Scientist: The target is a GYD family protein, or possibly one domain of it. Where does the antibody Fv sit?

Colleague: On a mostly helical surface and its neighbouring loops, where acidic side chains mix with hydrophobic ones and an arginine. All the structures and outcomes we discuss come from computation, so none reflects a measured affinity.

Scientist: The target sequence is: MPTYAAIATIETGQFQNAQELAAIWGDVRADLEAQDCDLQDAYVLLGERDVLLVFDAPDREAALQASIAAERYGIDMQTMEAMDVEKLGDVVQDL

The starting Fv, numbered sequentially along each chain, is: VH: QVQLVQSGAEVKKPGSSVKVSCKASGYTFTNFALNWVRQAPGQGLEWMGRVFPKHDYIDYAEKFKKRVTITADKSTSTAYMELSSLRSEDTAVYYCARELSKLPALGYWGQGTLVTVSS VL: EIVLTQSPDFQSVTPKEKVTITCSANSAINLMYWYQQKPDQSPKLWVHGTTNLESGVPSRFSGSGSGTDFTLTINSLEAEDAATYYCHHDMLHSATFGGGTKVEIK

Co-folded model of the target and the binder:
Amino acid sequence: MPTYAAIATIETGQFQNAQELAAIWGDVRADLEAQDCDLQDAYVLLGERDVLLVFDAPDREAALQASIAAERYGIDMQTMEAMDVEKLGDVVQDL
Amino acid sequence: QVQLVQSGAEVKKPGSSVKVSCKASGYTFTNFALNWVRQAPGQGLEWMGRVFPKHDYIDYAEKFKKRVTITADKSTSTAYMELSSLRSEDTAVYYCARELSKLPALGYWGQGTLVTVSS
Amino acid sequence: EIVLTQSPDFQSVTPKEKVTITCSANSAINLMYWYQQKPDQSPKLWVHGTTNLESGVPSRFSGSGSGTDFTLTINSLEAEDAATYYCHHDMLHSATFGGGTKVEIK
């Protein structure tokens, strides 16, 4: 399955306490799993952006649905298809 | 002010189709999902599906997936729900409802459209 | 698929008494929403995010719960509280309402 990396900003007020964040995150994770997505890692970031997600999705439609699910909670995601750096050599040889 | 104004009541024969409209105003139409929820007389609320106009994405309830078509016209800020192959048990009030900006709760509701299916 | 079971289906309660409405899910969920509906009216969002009262909702209402069990409570029932109350859970591809609890003044 292709890997995706998403960098997200949480709108003001969504990050007020750990219990509320955990509940929102639980719903986002459940929605990803329902799309046959596999959440690999999630990180709270220091700085301008708030969250980094790394997940596998079967196709672009599933990755879009993951973004839609998060946006409903005020989580503005920028999602990018990702490639393992060690695979870069294989792609260059095939050019 | 957010307003959702639905089309008027309809009387339909079994086997026909109905198309209910929901005109949105007071907000940026493309930024929020619009849901369709129905309520048969004396019964509870039943979710039918929703449209995400920003993404042109439609999310159907499994029960209705084969008979319902949900669309949105961004130029008129109007969503539509069409239910085909009508039966008497489809007699209900049909609501459109908009989600909140930060939670999928249904914060704004249309006035409802009564659809009566009678033989 | 999440199924929400509300209890009771119907309550007739003396004014000023406490009303408790339960909503049980068939598996753990994170957030619950509640709606009030009066006869011949559209539903109104009443509680969001399990515990947060919508603007204009009297403080005699409260929402609580976690896991599979959630409640809506009216501390001291007033006449205007006579209505049907619905719980609601939402995920992408699946939105589910409880069957409703009708509350009347005895």

Each candidate is compared with the template, the best design so far. What does VH P104Y do?

Colleague: It is expected to reduce affinity sharply. VH Pro104, in CDR-H3, rests against the target's Arg72 and Tyr73, and with tyrosine there the complex cannot be modelled reliably. Proline's compact ring may suit a tight space or hold the loop in shape.

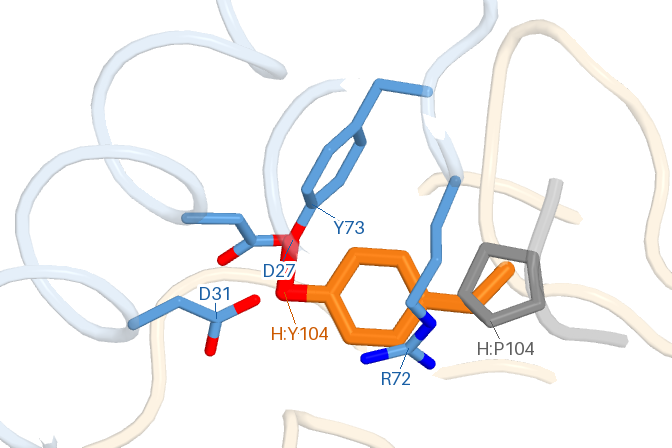
VH P104Y near target Asp27, Asp31, Arg72 and Tyr73, with the old side chain gray, the new one orange and the target's residues blue. Here and below, any dashes link polar atoms that lie close in one sampled model; some don't hold up in repeat predictions, and the text doesn't count them.

Scientist: And VH H55Y, in CDR-H2?

Colleague: Predicted affinity stays about level. Both rings lie against the target's Leu64 and Ile68 and hydrogen-bond to its Glu71, so tyrosine seems to do the same job. The template keeps histidine.

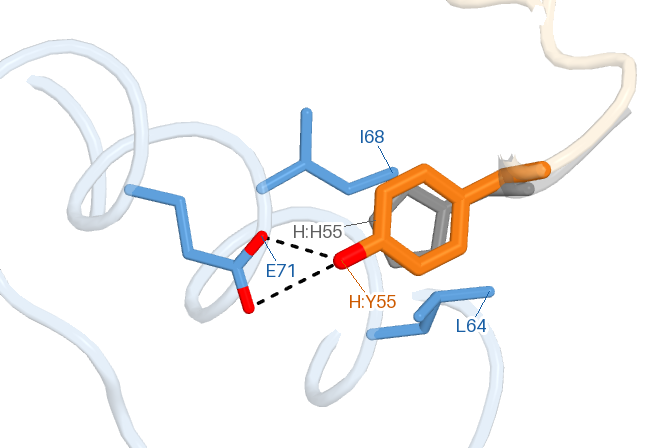
VH H55Y with target Leu64, Ile68 and Glu71.

Scientist: What about VH F52L + VH P104L?

Colleague: A large reduction in affinity is expected. VH Phe52 covers the target's Ile68 and Arg72, and the pair replaces both it and the proline, leaving no dependable binding mode. Losing proline may again matter, but either substitution could be responsible.

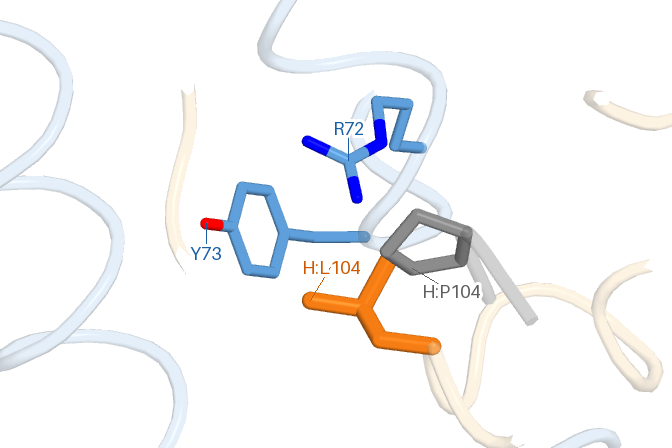
VH P104L with target Arg72 and Tyr73.

Scientist: How does VL M91L fare, in CDR-L3?

Colleague: It is expected to enhance affinity, and it becomes the template. Methionine touches the target's Ala30 and Asp31, whereas leucine lies against Asp27 and Asp31. Its branched, less flexible side chain may sit more snugly along this helix.

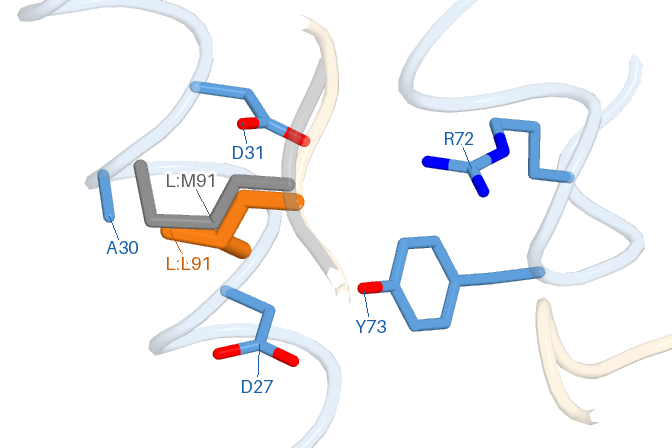
VL M91L with target Asp27, Ala30, Asp31, Arg72 and Tyr73.

Scientist: What happens with VL L31K, in CDR-L1?

Colleague: The prediction is reduced affinity. Lysine gains a salt bridge to the target's Asp27 but gives up leucine's contacts with Ala23 and Ile24. VH Leu103 also loses touch with target Ile24 and Tyr73. One ion pair apparently cannot repay that hydrophobic packing, so leucine stays.

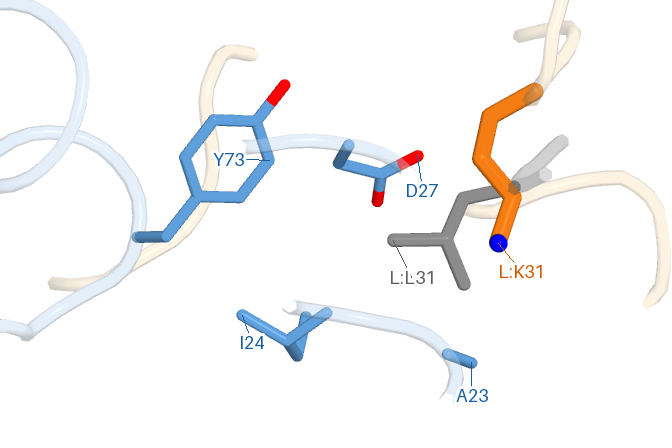
VL L31K with target Ala23, Ile24, Asp27 and Tyr73.

Scientist: And VH H55K + VL L91N?

Colleague: Together they are expected to reduce affinity severely. The pair removes the histidine ring beside the target's Ile68 and Glu71 and puts a polar amide where leucine meets Asp27 and Asp31. No trustworthy arrangement emerges, so I cannot describe new contacts or separate the effects.

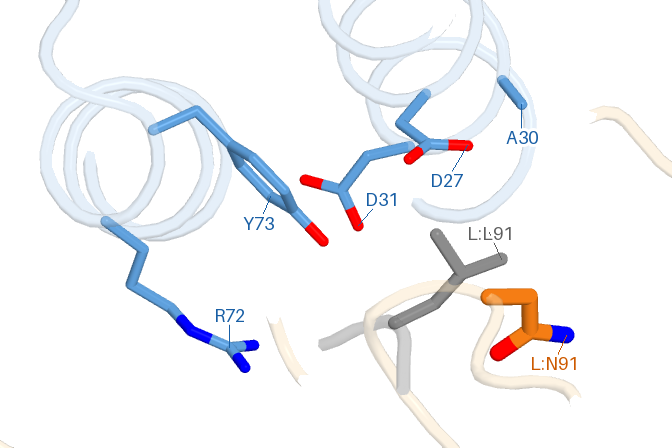
VL L91N with target Asp27, Ala30, Asp31, Arg72 and Tyr73.

Scientist: What about VH Y57V + VL N52H?

Colleague: Expected affinity drops steeply. VH Tyr57, in CDR-H2, hydrogen-bonds to the target's Gln65 and touches Ile68, while valine makes no lasting contact. In CDR-L2, histidine keeps asparagine's hydrogen bond to target Glu20 and adds contact with Gln16. Valine's short reach is a plausible cause, though neither substitution is isolated.

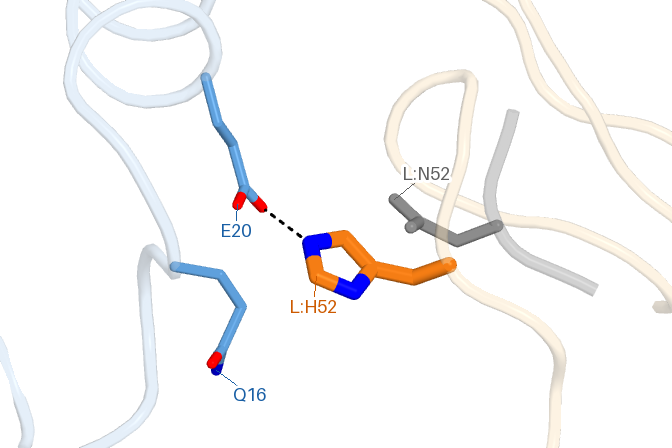
VL N52H with target Gln16 and Glu20.

Scientist: What does VL D90S do, in CDR-L3?

Colleague: It is expected to leave affinity essentially unchanged. Aspartate's salt bridge to the target's Arg72 becomes a hydrogen bond from serine, and the backbone of VL Leu91 gains another to that arginine. Neutral partners seem sufficient here, although the template retains aspartate.

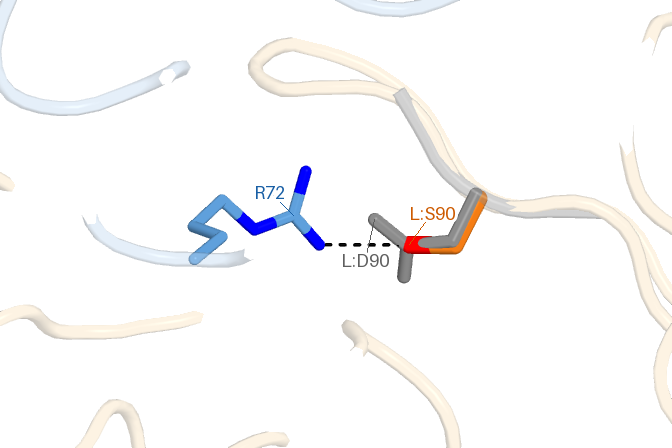
VL D90S with target Arg72.

Scientist: And VH F52W + VH L103F?

Colleague: This pair is expected to enhance affinity. Tryptophan keeps the contacts with the target's Ile68 and Arg72 and extends to Glu71. In CDR-H3, phenylalanine preserves leucine's contacts with Ile24 and Tyr73 and its backbone hydrogen bond to Arg72, while also reaching Glu20. Larger rings probably cover the surface better, though the credit cannot be divided. Both enter the template.

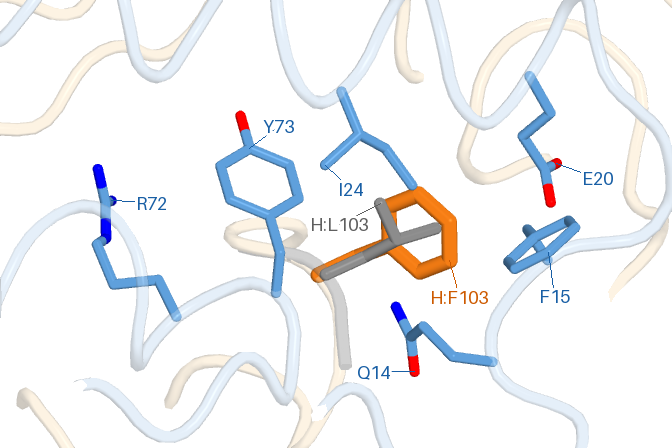
VH L103F with target Phe15, Glu20, Ile24, Arg72 and Tyr73.

Scientist: How about VL L91P?

Colleague: Reduced affinity is the expectation, so it is set aside. Leucine now spans the target's Asp27, Ala30 and Asp31, while proline only grazes Asp31 and Arg72. The salt bridge from VH Lys54 to target Glu71 also disappears. Proline seems to lack the reach and may alter the loop.

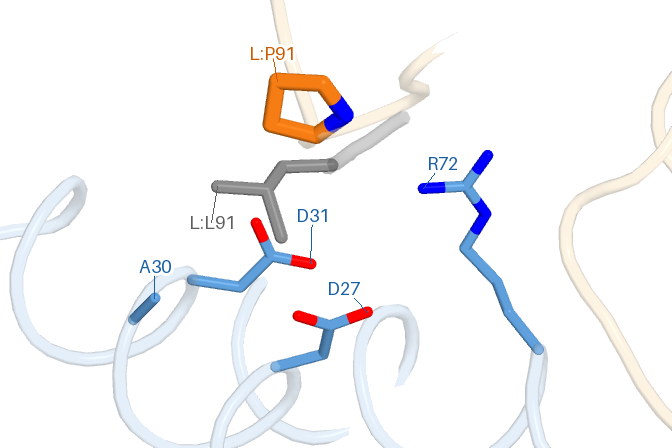
VL L91P with target Asp27, Ala30, Asp31 and Arg72.

Scientist: And VL A95S, further along CDR-L3?

Colleague: Little difference in affinity is predicted, and alanine stays. Neither residue holds a contact with the target. VL Asn30 gains a hydrogen bond to the backbone of target Gly26, with no evident benefit.

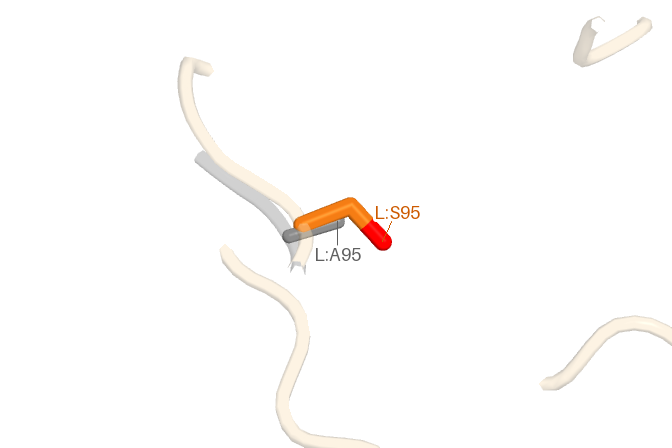
VL A95S, with no target residue close enough to be drawn.

Scientist: What about VL D90K?

Colleague: That is expected to reduce affinity greatly. A positive charge replaces the salt-bridge partner of the target's Arg72, and the Fv can no longer be placed with confidence. Since serine is tolerated, repulsion or lysine's length is a likelier cause than the missing bridge.

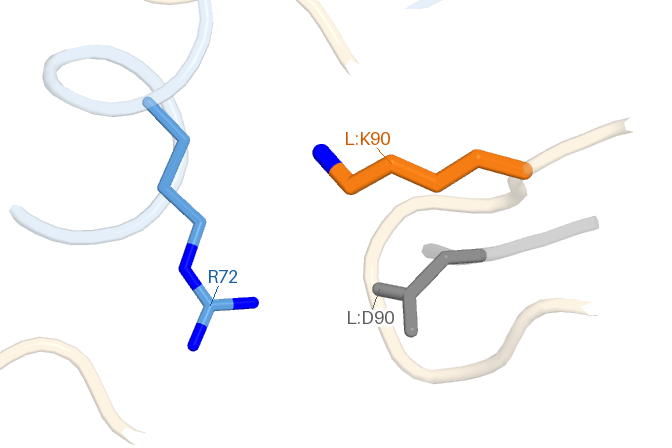
VL D90K with target Arg72.

Scientist: How does VH F103W + VL L92W compare?

Colleague: Expected affinity is much the same, so the template stands. VH Trp103 trades the target's Tyr73 for Gln14, keeping Glu20, Ile24 and the backbone bond to Arg72. VL Trp92, like leucine, touches target Ile68, Ala69 and Arg72 and bonds through its backbone to Asp31. The extra bulk seems to add little, though opposing effects could cancel.

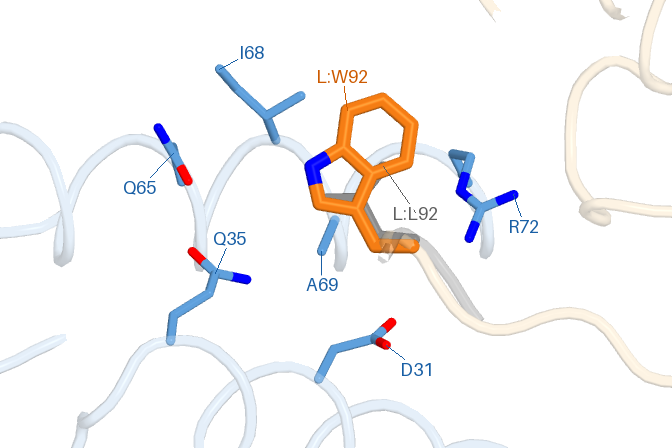
VL L92W with target Asp31, Ile68, Ala69 and Arg72.

Scientist: And VH Y57M?

Colleague: Enhanced affinity is expected, making this the template. In the preceding template, tyrosine only brushes the target's Gln65, whereas methionine settles against Ile68. A long, flexible, nonpolar chain plausibly reaches that hydrophobic surface where valine cannot. Elsewhere, VL Asn30 and VL Leu91 gain hydrogen bonds to target Gly26 and Arg72 respectively, while VL His93 loses target Gln35.

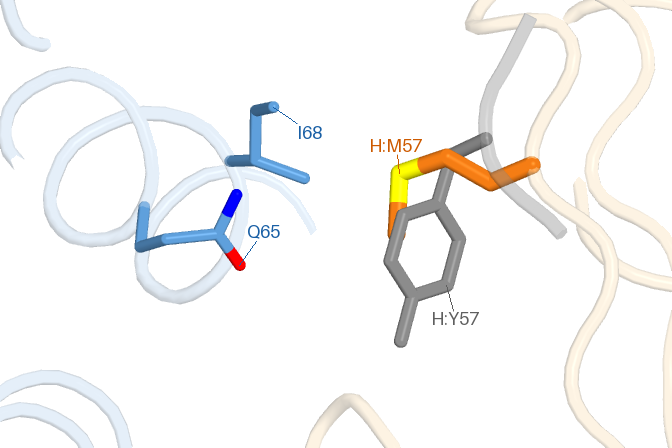
VH Y57M with target Gln65 and Ile68.

Scientist: What does VL L91M do in this setting?

Colleague: Returning to methionine is expected to reduce affinity. The backbone hydrogen bond to the target's Arg72 survives, but leucine's contacts with Asp27, Ala30 and Asp31 do not. That agrees with the earlier comparison, and leucine remains.

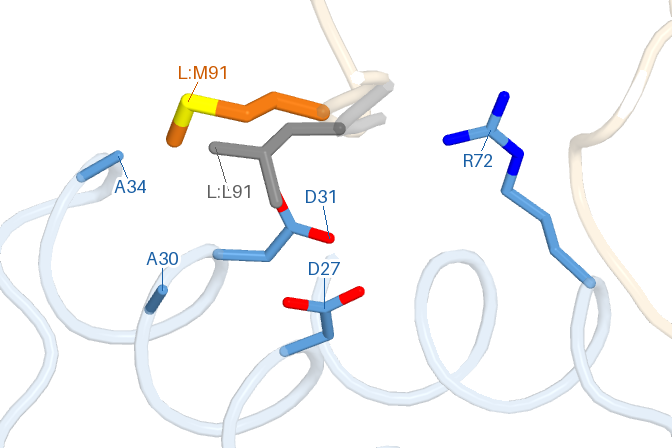
VL L91M with target Asp27, Ala30, Asp31 and Arg72.

Scientist: And VL L91D?

Colleague: Predicted affinity falls a long way. Aspartate also keeps the backbone bond, but loses leucine's packing and puts a negative charge beside the target's Asp31. Neighbouring VL Leu92 loses its packing against Asp31 and Ile68 too. Repulsion probably compounds the poorer fit, and the candidate is dropped.

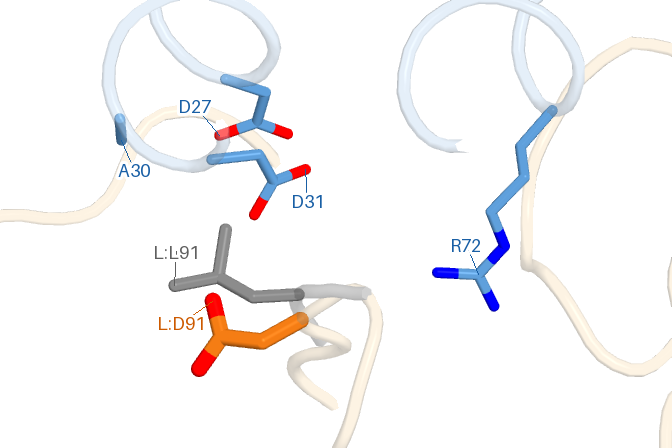
VL L91D with target Asp27, Ala30, Asp31 and Arg72.

Scientist: Which design comes out best overall?

Colleague: The one carrying VH F52W + VH Y57M + VH L103F + VL M91L. It is expected to enhance affinity greatly over the start, and its interface is modelled with confidence. Its sequence is: VH: QVQLVQSGAEVKKPGSSVKVSCKASGYTFTNFALNWVRQAPGQGLEWMGRVWPKHDMIDYAEKFKKRVTITADKSTSTAYMELSSLRSEDTAVYYCARELSKFPALGYWGQGTLVTVSS VL: EIVLTQSPDFQSVTPKEKVTITCSANSAINLMYWYQQKPDQSPKLWVHGTTNLESGVPSRFSGSGSGTDFTLTINSLEAEDAATYYCHHDLLHSATFGGGTKVEIK

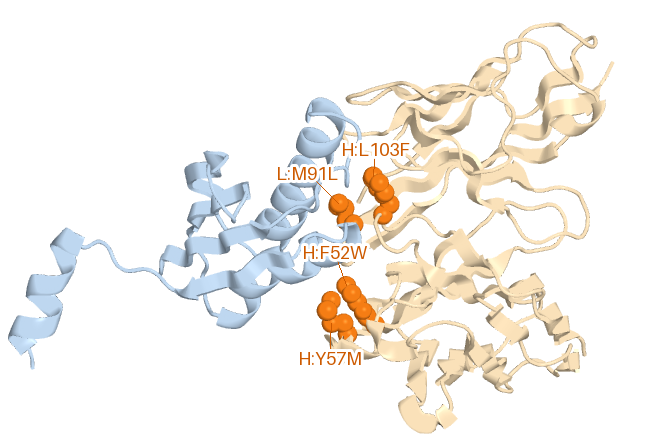
The whole final complex, with the target pale blue, the binder pale orange and the side chains that differ from the start as orange spheres.

Scientist: So what does this target want from a binder?

Colleague: The predictions favor close, largely nonpolar packing around the target's Arg72 and the patches at Ile68 and at Ile24 and Tyr73. That means proline at VH 104, methionine at VH 57, leucine at VL 31, and aromatic rings at VH 52 and 103, which are supported only as a pair. At VL 91, leucine does best of the residues tried, even between two target aspartates.

Polar contacts complete the modelled interface. Target Arg72 meets VH Glu99, VL Asp90 and the backbones of VH Phe103 and VL Leu91, while target Glu71 meets VH Lys54 and VH His55. Serine can stand in at VL 90, and tyrosine at VH 55.

The predictions argue against lysine at VL 90 facing Arg72, aspartate at VL 91 beside Asp31, tyrosine in place of VH Pro104, and trading the packing of VL Leu31 for a salt bridge.